# A nanobody against an archaeal DNA methyltransferase

A lysine projects from a helix of methylated-DNA--[protein]-cysteine S-methyltransferase from Candidatus Altarchaeota, with an arginine one turn away and hydrophobic side chains alongside. This surface is the site for a nanobody of 114 residues. All structures and binding outcomes here are computed, and none has been measured.

Target sequence: MALESDLARYYNGRVVDFSGYELDLTYSTGFQKMVWRVVRKIPYGKTLTYREVAEALGMPKAARAVGNALNENPTPILIPCHRVVGSRDIGGFRGGSALKKRLLKLEGVL

Starting nanobody: QVQLVESGGGLVQVGGSLRLSCVVSGSASILLIMGWYRQAPGKRREMVADIFLAGYTNYAGSVKGRFTISRDNAKKTSYLQMNNVKPEDTGVYYCRLEEGDDYWGQGTQVTVSS

Predicted complex (target, then binder):
């Protein structure tokens, strides 16, 4: 699969499944890797809250730690951290809230 | 080291039922996401169902309403209950464990016959 072609398709509004791309997680902690596994399961056009991700990990009180892990995401889009939102707002994003809003609008969430 | 062993495969008649089991052994940690995938001859491996430690489940559209995934954490086992099977359910069924690392079983054959 050609990653650059799939990214171009994604940014043109096509539904693309990136779950088949292997990631270099050399510098990720065990906790970060578990967060990545949960987040990569969030389908295009859907969201989970930080709390819901923490609950999926079996760690319901770890929402802040989930947020910290997602802020260190090495590969946005392939690990779709933009699909993780706050319960009352869209929450933060490493690339800024404007980019997060654009990605969510692209996917039809907003 | 982590090992996944599937069992319960075999022949089943159209409309029948079959239950697959996957036992995880070795030093796996929390068994975060246990899943079942299948591969028919000449086709790509596809997701059938998965179940999170917290109990959330996902199903492929083609099996929704007919298959049920469950888990027994004490036995480190996932189950796939296959009801009302169809010829298109024929294939090799693989269990998967996703946590920090990604683990697969060797597969068990399911053949649906009339």
């Amino acid at each position: 699969m050609a990653l650059e072609s799939d990214l171009a398709r994604y940014y043109n509004g096509r539904v693309v499944d990136f779950s088949g791309y292997e990631l270099d997680l050399t510098y990720s902690t065990g906790f970060q890797k578990m967060v990545w596994r949960v987040v990569r399961k969030i389908p295009y056009g859907k969201t989970l809250t930080y709390r819901e991700v923490a609950e999926a990990l079996g760690m319901p009180k770890a929402a802040r730690a989930v947020g910290n892990a997602l802020n260190e995401n090495p590969t946005p889009i392939l690990i779709p951290c933009h699909r993780v939102v706050g319960s009352r707002d869209i929450g933060g994003f490493r690339g800024g809230s404007a980019l997060k809003k654009r990605l969510l609008k692209l996917e039809g969430v907003l | 080291q982590v090992q996944l062993v599937e069992s319960g495969g075999g022949l089943v008649q159209v409309g029948g039922s079959l239950r697959l089991s996957c036992v995880v052994s070795g030093s796996a940690s929390i068994l975060l996401i246990m899943g079942w995938y299948r591969q028919a001859p000449g086709k790509r491996r596809e997701m059938v169902a998965d179940i999170f430690l917290a109990g959330y489940t996902n199903y492929a559209g083609s099996v929704k309403g007919r298959f049920t995934i469950s888990r027994d954490n004490a036995k480190k086992t996932s189950y796939l209950q296959m009801n009302n099977v169809k010829p298109e359910d024929t294939g090799v069924y693989y269990c998967r464990l996703e946590e920090g690392d990604d683990y697969w079983g060797q597969g068990t054959q399911v053949t649906v016959s009339s």

Numbering is sequential along each chain and follows no antibody scheme. The lysine is target K41 and the arginine is target R37. Each trial makes replacements in the parent, the best design so far, and is compared with it.

## The loops around the basic pair

For the R96E+D102E variant, predicted affinity declines sharply. In the parent's CDR3, R96 lies near the like charges of target R37 and K41, and D102 forms a salt bridge with R37. Added negative charge looks suitable, but the variant has no reliable pose to explain the result.

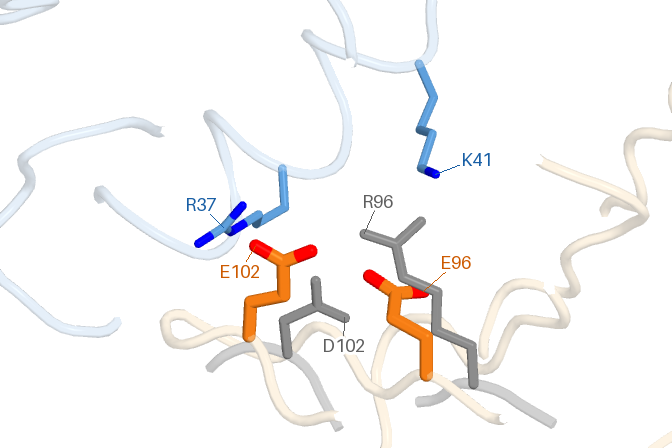
R96E+D102E beside target R37 and K41, with old side chains gray, new ones orange and target residues blue. Only one of the repeated predictions is pictured each time, with dashes for its possible hydrogen bonds; the text follows the consensus of the predictions, so the two can differ.

The predicted affinity conferred by I33Y+E99Y trails the parent's by far. Binder I33, in CDR1, rests against target R37 and K41, while E99 hydrogen bonds to R37 through its backbone. The tyrosines may be too bulky, although the model cannot place the variant with confidence.

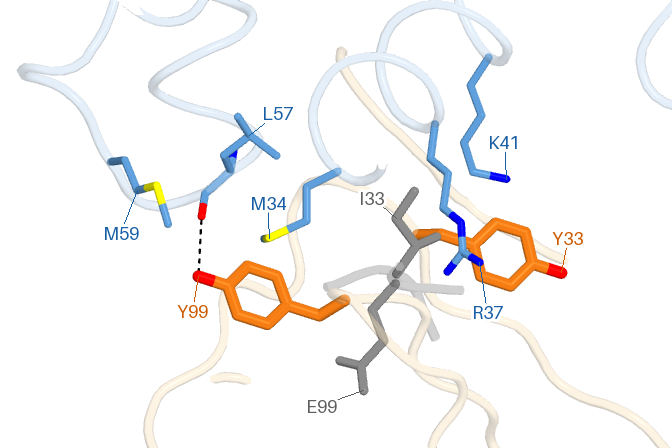
I33Y+E99Y near target M34, R37 and K41.

With F52E+E98Y, the binder is predicted to bind much more weakly. F52, in CDR2, covers target V38, K41 and A56, and binder E98 pairs with R37 and K41. No dependable pose emerges, and either lost hydrophobic contact or lost charge pairing could be responsible.

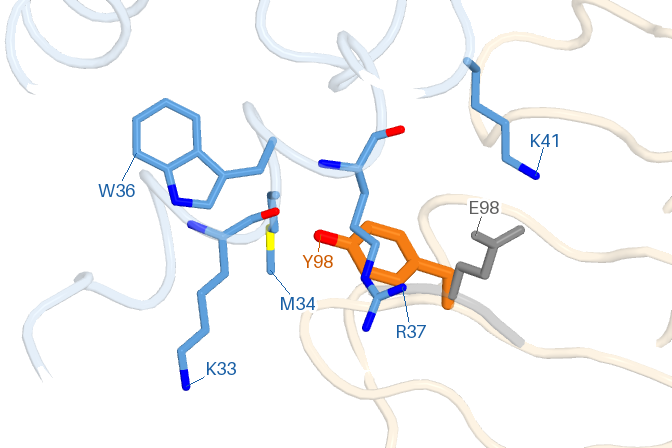
E98Y, overlaid on the parent's pose, near target R37 and K41.

Introducing F52D+R96K greatly lowers predicted affinity. Lysine keeps the positive charge at binder position 96, whereas aspartate removes the ring lying against target V38 and A56. The ring is the likelier loss, but the pose is uncertain and neither replacement is isolated.

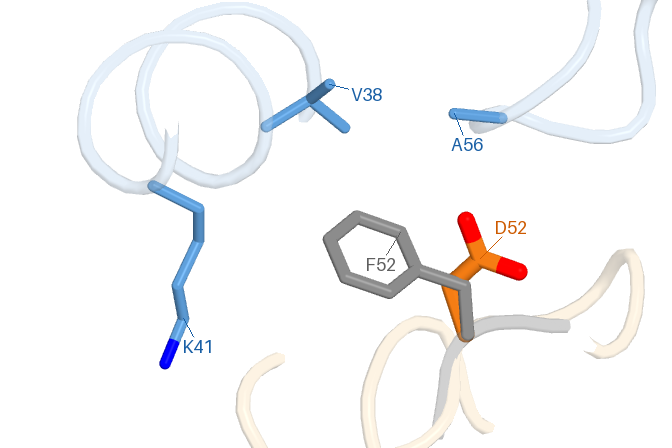
F52D, overlaid on the parent's pose, with target V38, K41 and A56.

## CDR2 and the hydrophobic patch

In short, A54G+N58L likely gives better binding. Binder A54 touches target A56 in the parent, while G54 forms a backbone-to-backbone hydrogen bond with it. L58 grazes target K41, where N58 has no steady contact. Binder I33, D50 and L53 also gain packing against target V38, K41 and L57, respectively. Glycine may let the loop settle closer, though the credit belongs to the pair. Both replacements are carried forward.

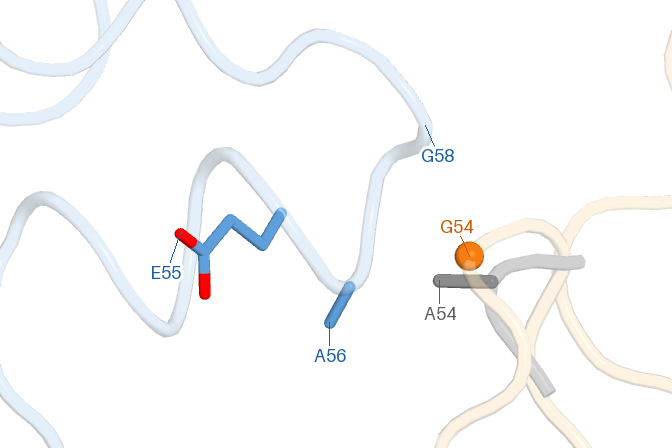
A54G beside target E55, A56 and G58.

For the D50R variant, predicted affinity falls steeply. Binder D50 lies against target K41 and forms a salt bridge with it. Arginine brings a longer, positive side chain to that lysine, so repulsion or crowding plausibly explains why no convincing pose remains.

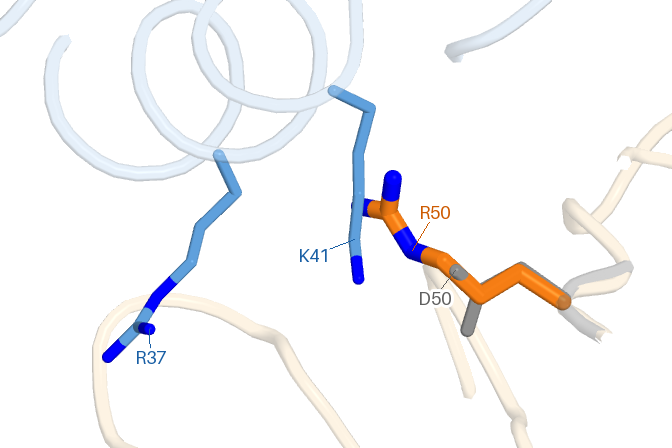
D50R, overlaid on the parent's pose, facing target R37 and K41.

The affinity expected from F52N+Y56P falls far short of the parent's. Binder Y56 only brushes target L48, but proline could distort CDR2, and asparagine removes the F52 ring from target V38, K41 and A56. The pose is too uncertain to separate these effects.

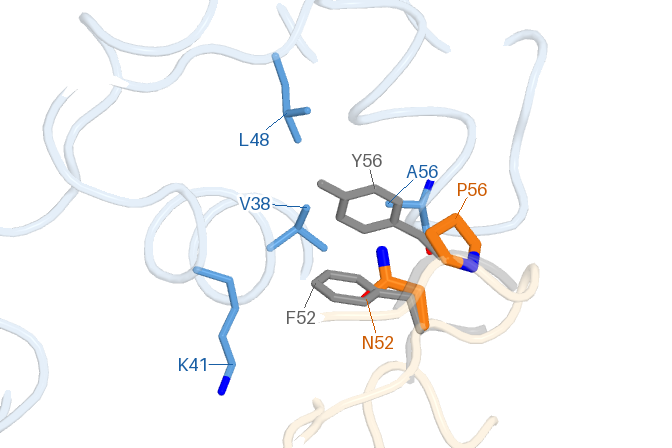
F52N+Y56P, overlaid on the parent's pose, with target V38, K41, L48 and A56.

With L32F, the binder is modelled as binding far more weakly. The CDR1 phenylalanine meets the same target residues as leucine, M34, V38 and L57, but binder I33 loses V38 and binder L53 loses L57. The larger ring seems to hold its neighbors off the surface.

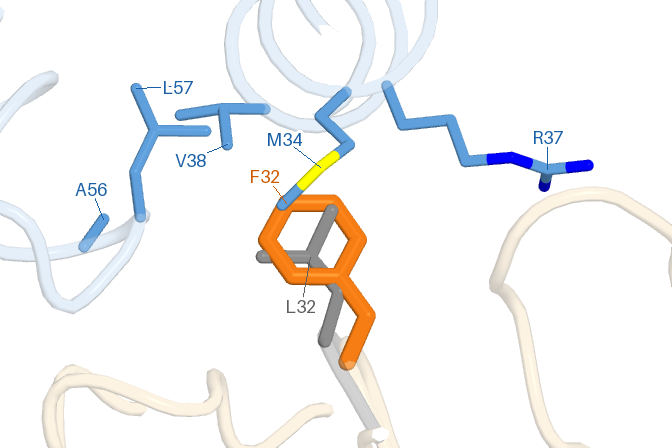
L32F among target M34, V38 and L57.

## CDR3 and its neighbors along the helix

Introducing E99S+G100L raises predicted affinity. S99 retains the backbone hydrogen bond to target R37, which evidently needs no glutamate. Binder G100 only skims target K33, M34 and R37, whereas L100 sits against G30, and binder L32 gains contact with R37. Leucine may fill the space over a target residue that has no side chain, though it is not tested alone. Both replacements join the parent.

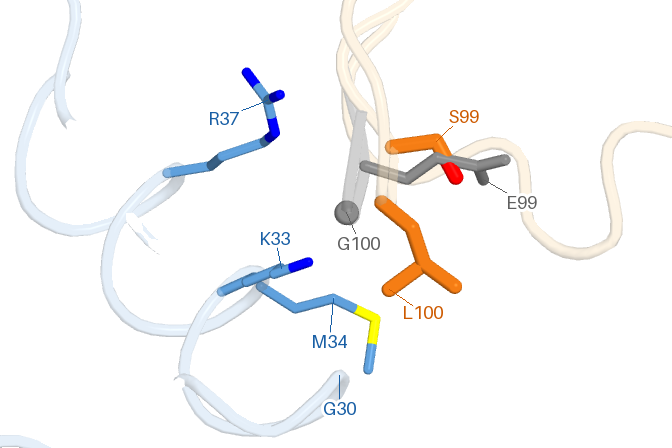
E99S+G100L near target G30, K33, M34 and R37.

F52T+G54F, put briefly, likely gives much worse binding. It removes the ring over target V38 and adds one where the binder's backbone bonds to target A56. Either could unseat CDR2, and no trustworthy pose results.

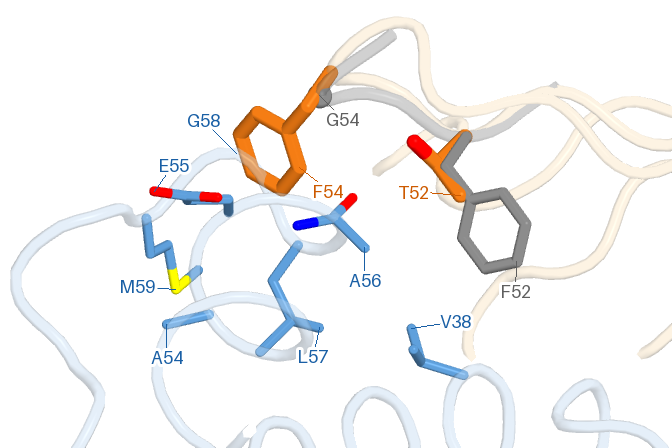
F52T+G54F, overlaid on the parent's pose, near target V38, A56 and G58.

For the D50Q+D102L variant, computed affinity drops markedly. Q50 still touches target K41 but forms no salt bridge, and the parent's hydrogen bond from framework Y37 to K41 disappears. L102 leans on target R37, which D102 by now scarcely reaches. Around that arginine, binder L100 gains a backbone hydrogen bond, E98 loses packing and R96 is no longer close. Weaker polar contact with K41 is a plausible cause.

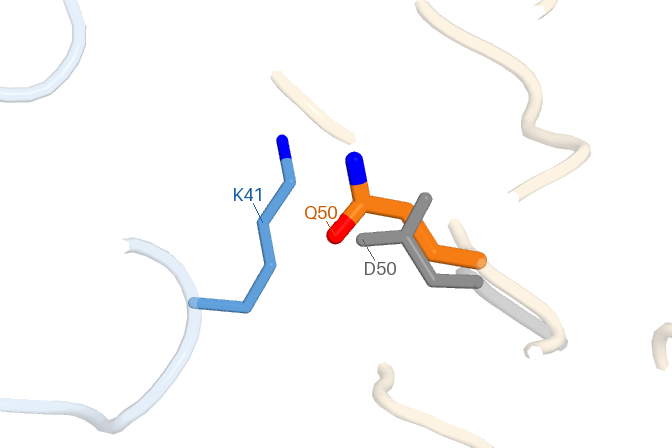
D50Q beside target K41.

The predicted affinity conferred by E98Y+L100F lies far below the parent's. Tyrosine cannot reproduce the salt bridges from binder E98 to target R37 and K41, and phenylalanine may fit poorly over target G30. Without a reliable pose, both explanations remain tentative.

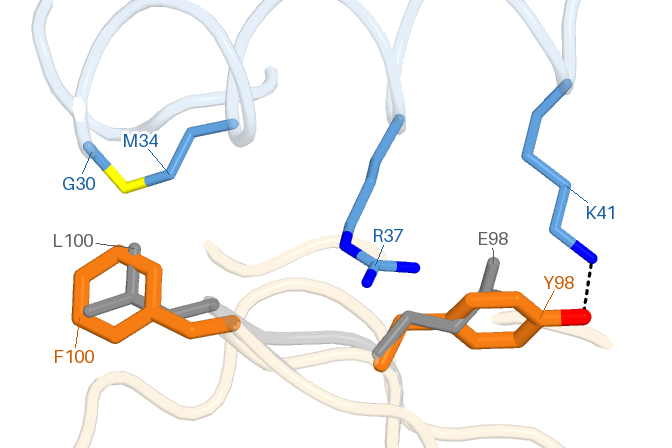
E98Y+L100F near target G30, M34, R37 and K41.

With F52L+S99M, the binder is expected to bind more weakly. L52 keeps target V38 and A56 but loses K41. M99 preserves the backbone bond to target R37, and binder L58 gains target P43. The decline is milder than in trials with polar residues at position 52, suggesting that leucine partly stands in for the ring.

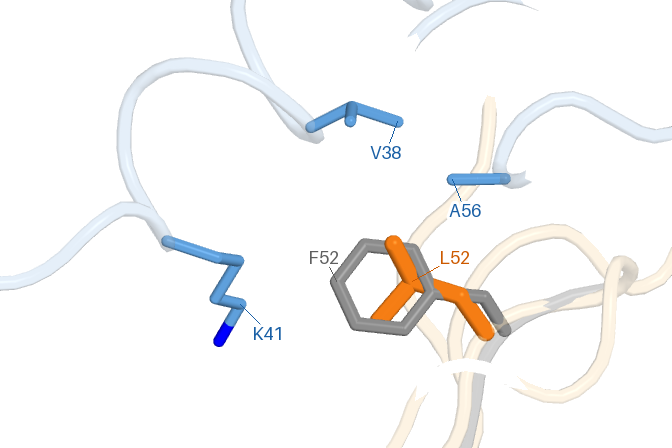
F52L with target V38, K41 and A56.

Introducing R96W+D101A sharply lowers modelled affinity. It removes the like charge near target R37 and K41, along with an aspartate that hardly reaches R37, yet leaves no credible pose. The contacts do not explain this, though binder R96 may help shape CDR3.

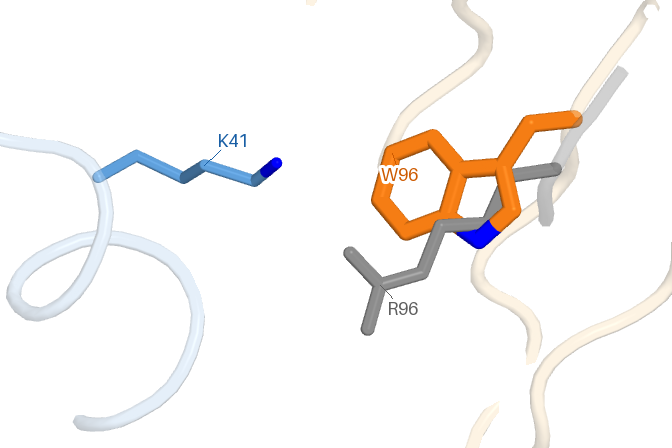
R96W near target K41.

## The rim and center of the site

The summary for Y56T+D102Y is likely no change in binding. T56 meets target A56, whereas the parent's Y56 rests on L48, and Y102 lies against target R37. Binder L100 gains a backbone bond to R37, E98 loses packing there, R96 is no longer near it, and binder L53 leaves target L57. Gains and losses may cancel, and the parent is retained. Similar changes around R37 accompany D50Q+D102L, which points toward D50Q as the liability in that pair.

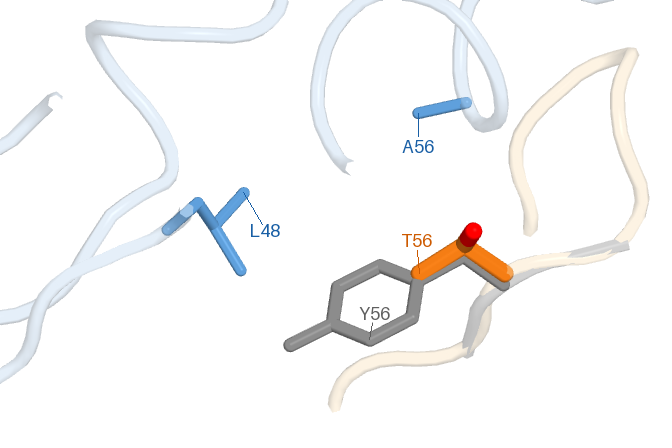
Y56T near target L48 and A56.

For the L58F+E98V variant, predicted affinity declines steeply. V98 touches target R37 but gives up the salt bridges to R37 and K41. F58 reaches target P43 as well as K41, and binder Y56 gains target E52 and E55, hydrogen bonding to the latter. However, binder L32 and I33 lose R37, and L53 loses target L57. New contacts at the rim apparently cannot repay losses at the center.

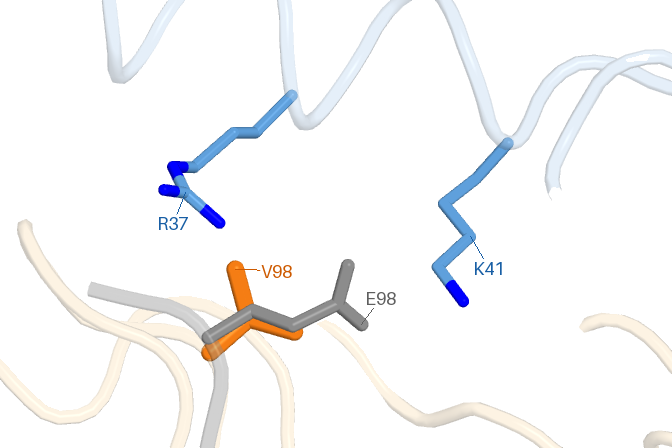
E98V facing target R37 and K41.

The affinity computed for G54F alone trails the parent's widely. F54 contacts target G58, but the backbone bond to target A56 is gone, as are the contacts of binder L32 with R37 and binder L53 with L57. This fits a loop that needs little bulk here to approach closely.

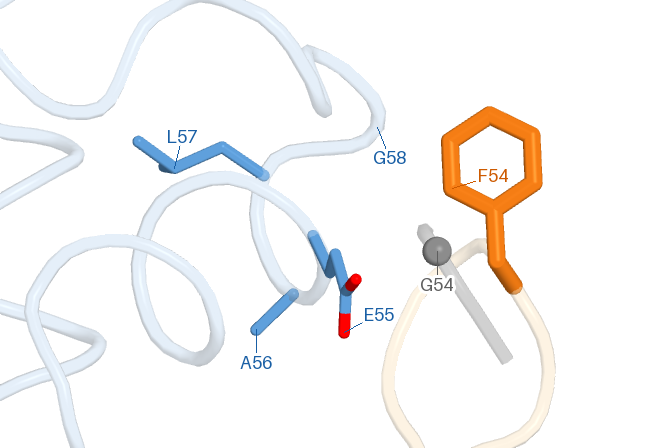
G54F beside target A56, L57 and G58.

With L32R+D102W, the binder is predicted to bind far more weakly, and its pose is unresolved. Binder L32 nestles among target M34, R37, V38 and L57, a poor setting for a positive charge. Since position 102 takes tyrosine in a neutral trial, arginine is the likelier cause, though tryptophan may contribute.

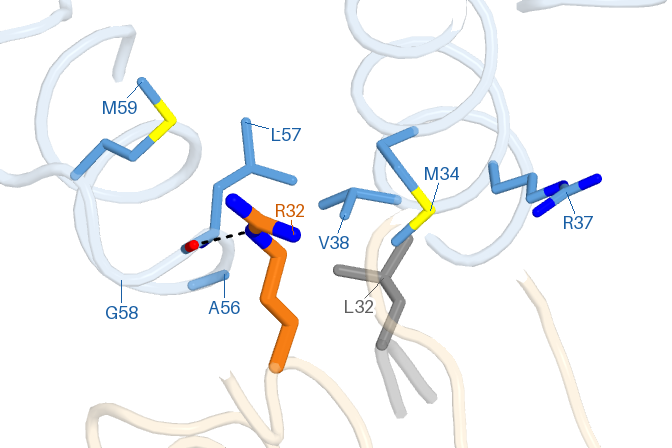
L32R among target M34, R37, V38 and L57.

Introducing Y56R raises predicted affinity. Arginine keeps the tyrosine's contact with target L48 and extends to target E52, lying against it and forming a salt bridge. Its long chain and charged tip appear to suit this mixed hydrophobic and acidic rim, and the replacement is kept.

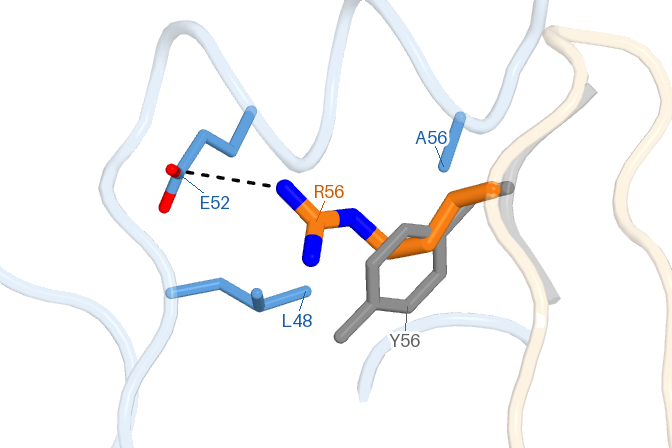
Y56R with target L48, E52 and A56.

## What the target favors

The best design carries A54G+Y56R+N58L+E99S+G100L. It has a confidently modelled interface and is predicted to bind far better than the starting nanobody.

Final nanobody: QVQLVESGGGLVQVGGSLRLSCVVSGSASILLIMGWYRQAPGKRREMVADIFLGGRTLYAGSVKGRFTISRDNAKKTSYLQMNNVKPEDTGVYYCRLESLDDYWGQGTQVTVSS

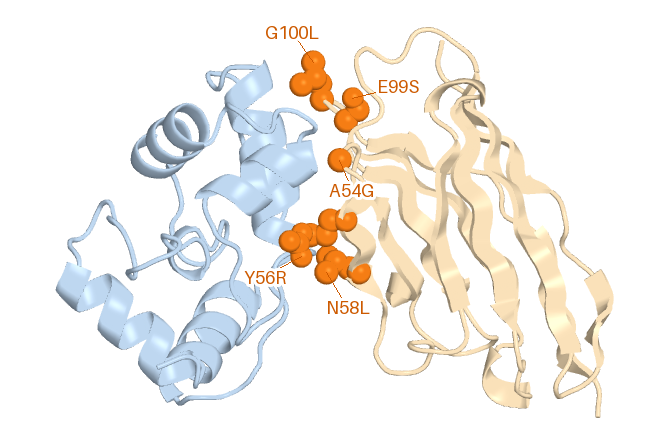
The final complex, with the target pale blue, the binder pale orange and side chains that differ from the start as orange spheres.

The predictions favor acidic side chains at binder positions 50 and 98, with D50 pairing with target K41 and E98 with both R37 and K41. Framework Y37 adds a hydrogen bond to K41. The hydrophobic patch of target M34, V38, A56 and L57 is served by leucine at 32, isoleucine at 33, the phenylalanine ring at 52 and leucine at 53.

Around this center, the models favor glycine at binder position 54 for a backbone bond to target A56, and arginine at 56 opposite target E52. Leucines at 58 and 100, each gained as part of a pair, cover target K41 and G30. Position 99 acts through its backbone, and serine suffices.

The predictions argue against rings at binder positions 32 and 54, polar residues at 52, and losing the negative charge at 50 or 98. They also give no support to replacing R96 despite its positive neighbors, although every such trial carries a second replacement.